A surface that mixes charged and nonpolar side chains poses a double problem: a binder must cover the nonpolar groups while compensating every charge it removes from water. The site considered here, on a DUF5666 domain-containing protein from a Gemmatimonadales bacterium, presents such a mixture across its strands and adjoining loops.

The target sequence is: MSKLLIGAGVLTGALHHGWADYDSDRAFTLEGTIRKVEYVNPHVLVQVRPAADTTRIWLAVLAPPSRMTRRGLPQDSVRVGQSATLYGYPHREHSDEMRTERITIGDRTTELR

The starting binder is an antibody Fv: VH: QVQLVQSGAEVKKPGESVKVSCKASGYTSNYYKIHWVRQAPGQGLEWMGWIYPGSGNTQYNEKFKGRVTITADKSTSTAYMELSSLRSEDTAVYYCARSPFVLDYWGQGTTVTVSS VL: DIQMTQSPSSLSASVGDRVTITCKASQNIGEDLAWYQQKPGKAPKLLISSASSLASGVPSRFSGSGSGTDFTLTISSLQPEDFATYFCQQDFTTPLTFGQGTKVEIK

Numbering is sequential along each chain; binder residues carry the prefix VH or VL, and unprefixed residues belong to the target. All structures and effects are computed, and none has been confirmed by experiment. Each variant is compared with the parent sequence, the best design up to that point.

If VH Y31W is made in CDR-H1, binding is predicted to be better. The tyrosine rests against P42, H43 and V61; tryptophan keeps these partners and also reaches Y22 and R99. Its broader ring plausibly covers this patch more fully, outweighing losses elsewhere that include the hydrogen bond from VH T28 to D21. The edit is carried forward.

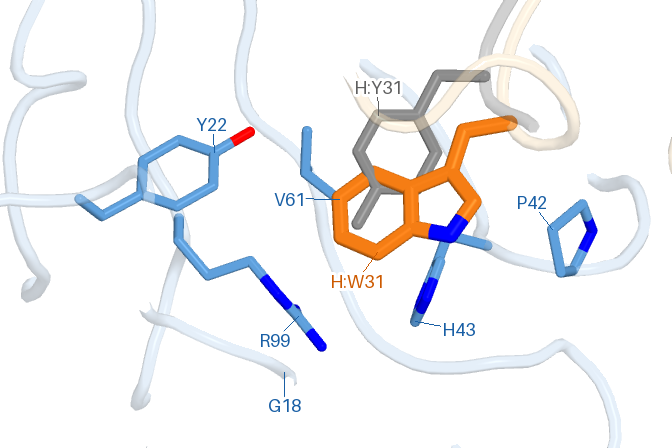
VH Y31W is shown near Y22, P42, H43, V61 and R99, with the old side chain gray, the new one orange and target residues blue. These views use one predicted model apiece and draw its polar contacts as dashes; the description keeps to bonds found in a majority of the models.

Predicted binding after VH K33N/VL S53R is far worse than that of the parent sequence. In the parent, VH K33 forms a salt bridge with E38, and VL S53 in CDR-L2 lies against I57. The variant cannot be placed reliably. Losing the charge pair or bringing a bulky cation near R49 and R56 could each be responsible, and neither edit is kept.

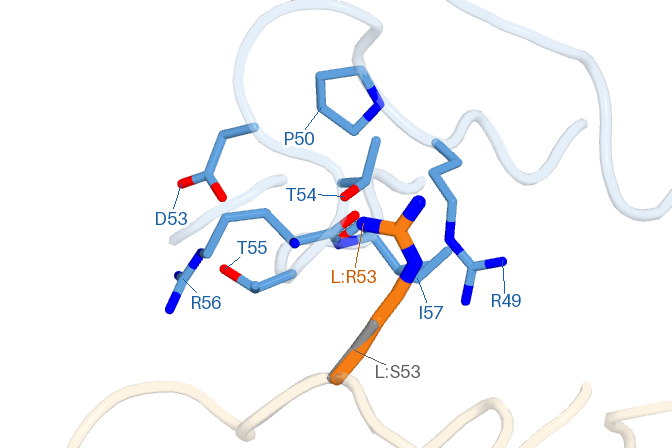
VL S53R is superimposed on the parent pose beside R49, R56 and I57.

For binding to the target, VH F101S/VL S56G is predicted to be very harmful. VH F101 in CDR-H3 normally lies across the strand residues K36, V37, E38, L45, V46 and Q47, while VL S56 hydrogen-bonds to S95. No dependable pose emerges for the variant, which is discarded. Removal of the ring seems the larger disturbance, although the glycine also gives up a hydroxyl.

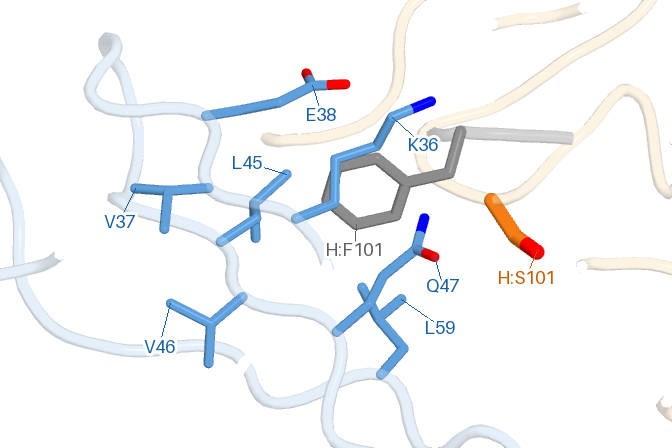
VH F101S is shown with K36, E38, L45, Q47 and L59.

Our model suggests that VH F101H/VL L54H severely hinders recognition of the target. The leucine only grazes T55, whereas the phenylalanine is extensively engaged. Histidine is aromatic but smaller and more polar, so it may suit the strand surface poorly. With the variant's placement uncertain and the edits paired, this remains an inference, and the parent sequence stands.

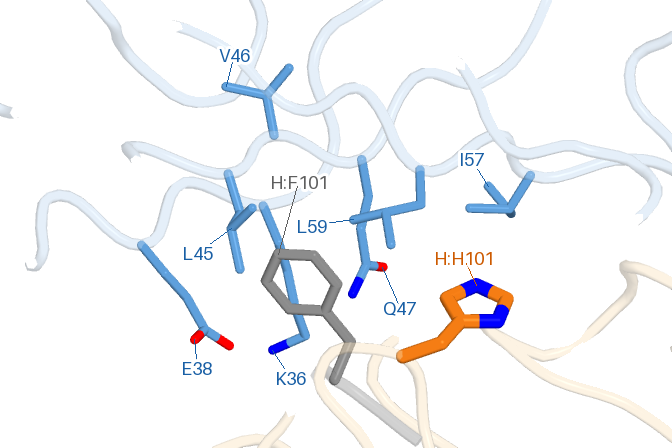
VH F101H is shown with K36, E38, L45, Q47 and I57.

Once VH N30I is introduced, the Fv is expected to become a weaker binder. Asparagine and isoleucine alike make only glancing contact with P42 from this CDR-H1 position, so the contacts do not explain the decline. The asparagine stays.

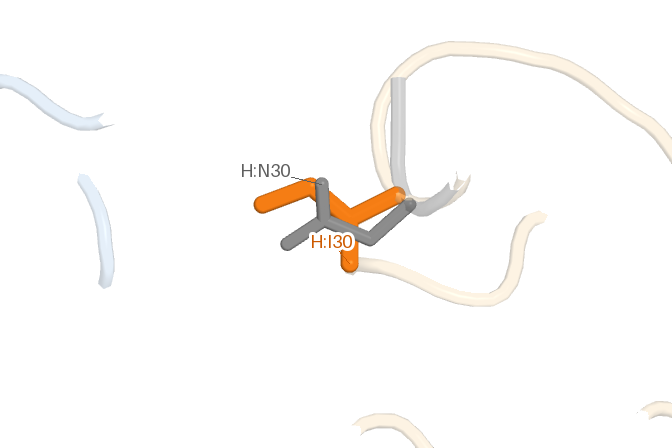
VH N30I is shown with the parent superimposed on the new pose and no target residue near enough to draw.

If VH Y52M is made in CDR-H2, predicted binding is comparable. Tyrosine hydrogen-bonds to E38 and touches V40; methionine gives up that bond but touches both V40 and P42. Added nonpolar contact, together with small adjustments elsewhere, may offset the polar loss. The edit is not adopted.

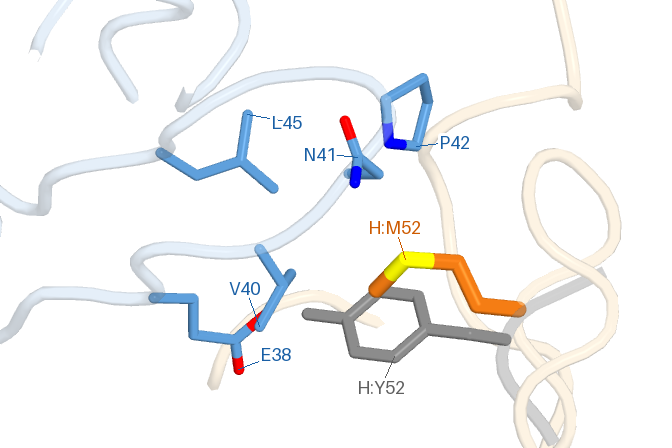
VH Y52M is shown with E38, V40 and P42.

Computed binding after VH G26S/VH F101N is far worse than that of the parent sequence. The glycine only brushes H94 in the parent, and the variant has no trustworthy pose. A small polar amide is probably a poor substitute for a phenyl ring lying on the strands, though the serine may contribute to the loss. Both edits are dropped.

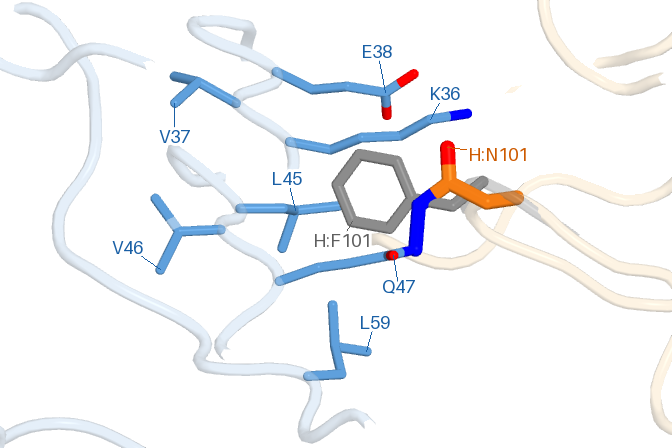
VH F101N is shown with K36, V37, E38, L45 and Q47.

For binding to the target, VH Y52R/VL D91E is predicted to be beneficial. Arginine replaces the hydrogen bond to E38 with a salt bridge while still lying against V40. In CDR-L3, glutamate preserves the salt bridge to K36 but loses a backbone hydrogen bond with it. The new charge pair is an attractive explanation, but this comparison cannot apportion the gain. Both edits enter the parent sequence.

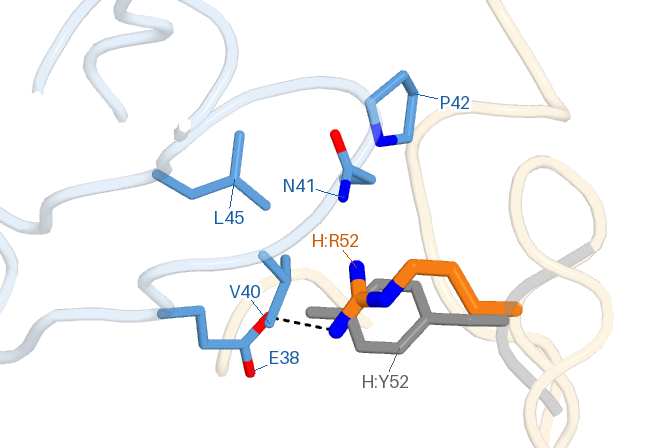
VH Y52R is shown with E38, V40, N41 and P42.

Our model suggests that VH N30V/VH W31Y strongly hinders recognition. Valine, like asparagine, scarcely meets P42. The restored tyrosine retains P42, H43 and V61 but loses the contacts that tryptophan now makes with G18 and R99, and recovery of the bond between VH T28 and D21 does not compensate. This agrees with a preference for the larger ring, although the earlier VH N30I result suggests that valine carries its own cost. Neither edit is retained.

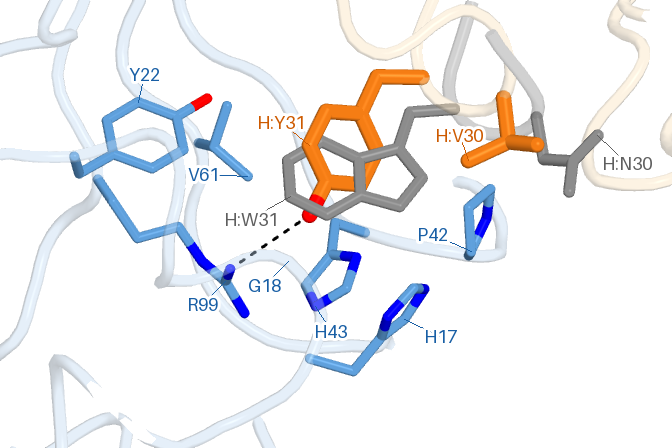
VH N30V/VH W31Y is shown with G18, P42, H43, V61 and R99.

Once VH G54F/VL S53A is introduced, the Fv is predicted to bind more tightly. The CDR-H2 glycine has no consistent partner, whereas phenylalanine settles against N41 and P42. Alanine gives up the serine's hydrogen bond to R49 but touches R56 as well as I57, and neighboring VL S52 now bonds to R49. Better packing at either location could account for the gain, and both edits are carried forward.

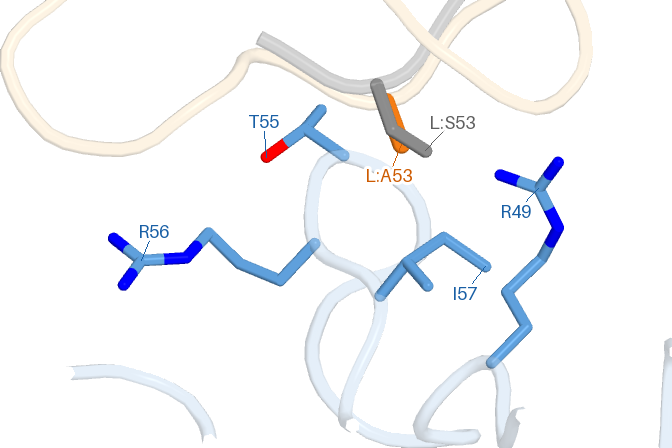
VL S53A is shown with R49, T55, R56 and I57.

If VH F101M is made, binding is expected to be much poorer. Methionine retains most of the ring's partners and even adds a backbone hydrogen bond to K36, but it loses L59. Contacts of VH W31 with G18 and VH Y32 with L45 also disappear. Because this edit stands alone, it suggests that hydrophobicity is insufficient here and that the flat, rigid shape of phenylalanine matters. The ring is kept.

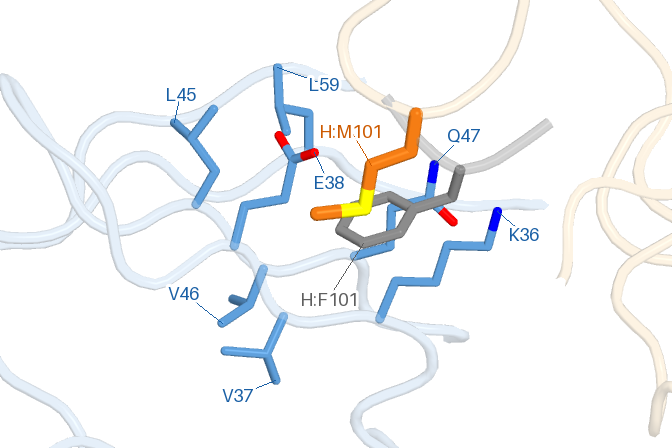
VH F101M is shown with K36, E38, L45, Q47 and L59.

Modelled binding after VH N30I/VH Y32F is far worse than that of the parent sequence. Isoleucine now reaches H17, but phenylalanine keeps only L59, losing the tyrosine's contact with L45 and its hydrogen bond to E97. The backbone bond from VH G26 to H94 is also lost. The hydroxyl probably matters, yet VH N30I is unfavorable alone in an earlier parent and may share the blame. The variant is set aside.

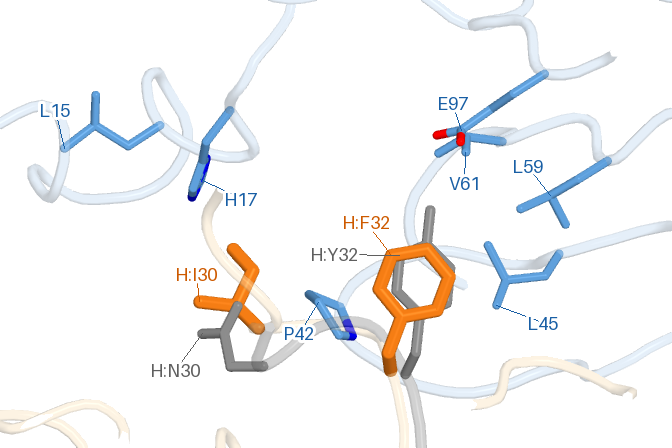
VH N30I/VH Y32F is shown with H17, L45, L59 and E97.

For binding to the target, VH Y32P/VH F101T is computed to be highly damaging. In place of the extensive aromatic contacts, proline merely skims L45 and threonine Q47. The Fv shifts, and VH W31 parts from G18 and H43. The original rings appear to help seat the binder, though proline could also distort CDR-H1. The parent sequence is unchanged.

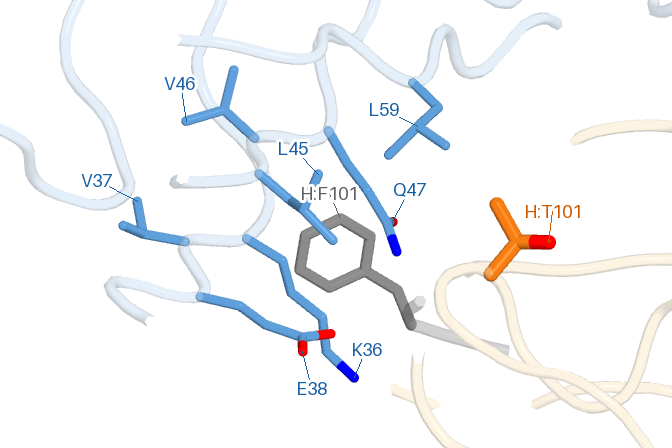
VH F101T is shown with K36, E38, L45, Q47 and L59.

Our model suggests that VH R52S hinders recognition of the target. Serine makes no lasting contact, so both the salt bridge to E38 and the packing against V40 vanish. Considered alongside tyrosine and methionine, this suggests that the position needs enough length to reach V40, with positive charge a possible further benefit. Arginine remains.

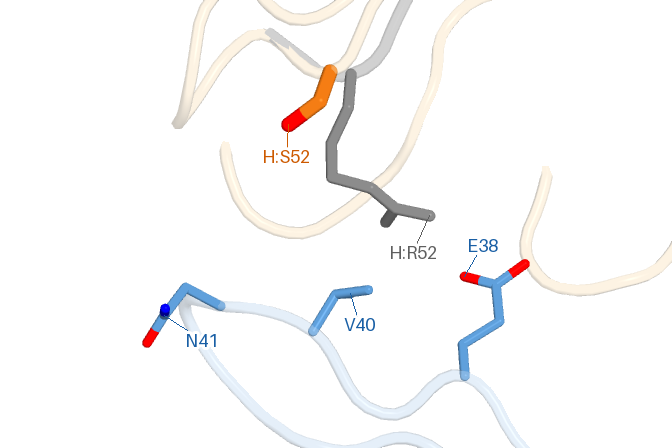
VH R52S is shown with E38, V40 and N41.

Once VH G26A is introduced, the Fv becomes a weaker binder in the prediction. The glycine's backbone hydrogen bond to H94 disappears, alanine finds no stable partner, and VH W31 loses G18. Glycine may permit a backbone conformation that even a methyl group disfavors, which would also be consistent with the variant containing VH G26S. The edit is rejected.

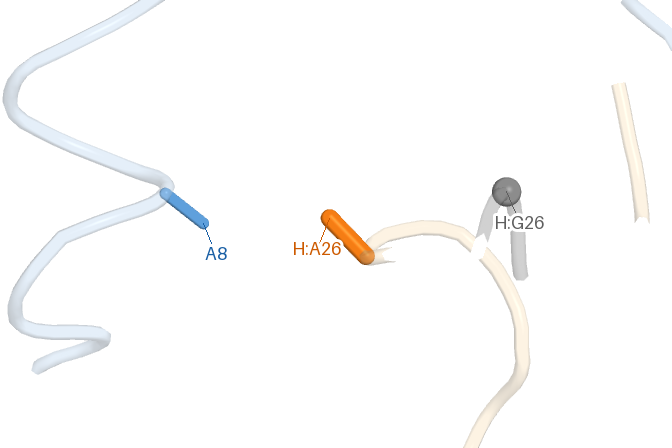
VH G26A is shown with A8, the parent being superimposed on the new pose.

The best design overall combines VH Y31W/Y52R/G54F with VL S53A/D91E. It is predicted to bind far better than the starting Fv, and its interface is modelled with confidence.

Its sequence is: VH: QVQLVQSGAEVKKPGESVKVSCKASGYTSNWYKIHWVRQAPGQGLEWMGWIRPFSGNTQYNEKFKGRVTITADKSTSTAYMELSSLRSEDTAVYYCARSPFVLDYWGQGTTVTVSS VL: DIQMTQSPSSLSASVGDRVTITCKASQNIGEDLAWYQQKPGKAPKLLISSASALASGVPSRFSGSGSGTDFTLTISSLQPEDFATYFCQQEFTTPLTFGQGTKVEIK

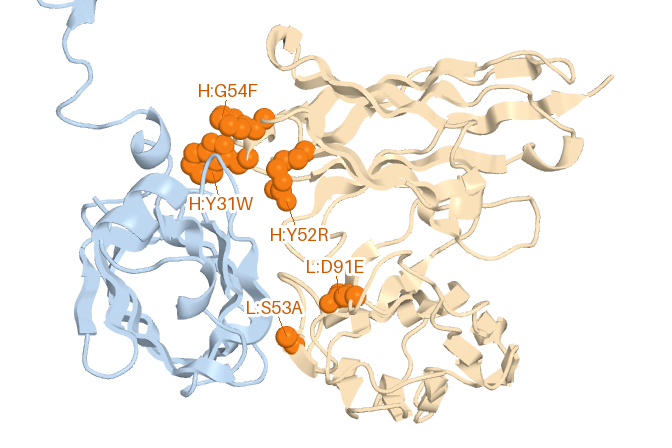
The whole final complex is shown with the target pale blue, the binder pale orange and the side chains that differ from the start as orange spheres.

Against this target, the predictions favor aromatic packing bordered by complementary charges. They call for phenylalanine at VH 101 across the strands, tryptophan at VH 31 against P42, H43 and V61, and probably tyrosine at VH 32 to reach E97. Basic side chains at VH 33 and VH 52 pair with E38, while acidic ones at VL 31, VL 32 and VL 91 meet the basic group of R35, K36 and R49. Phenylalanine at VH 54 and alanine at VL 53 are favored as a pair. The predictions argue against smaller, polar or flexible replacements for VH F101, a short side chain at VH 52, branched nonpolar residues at VH 30, and adding a side chain to VH G26.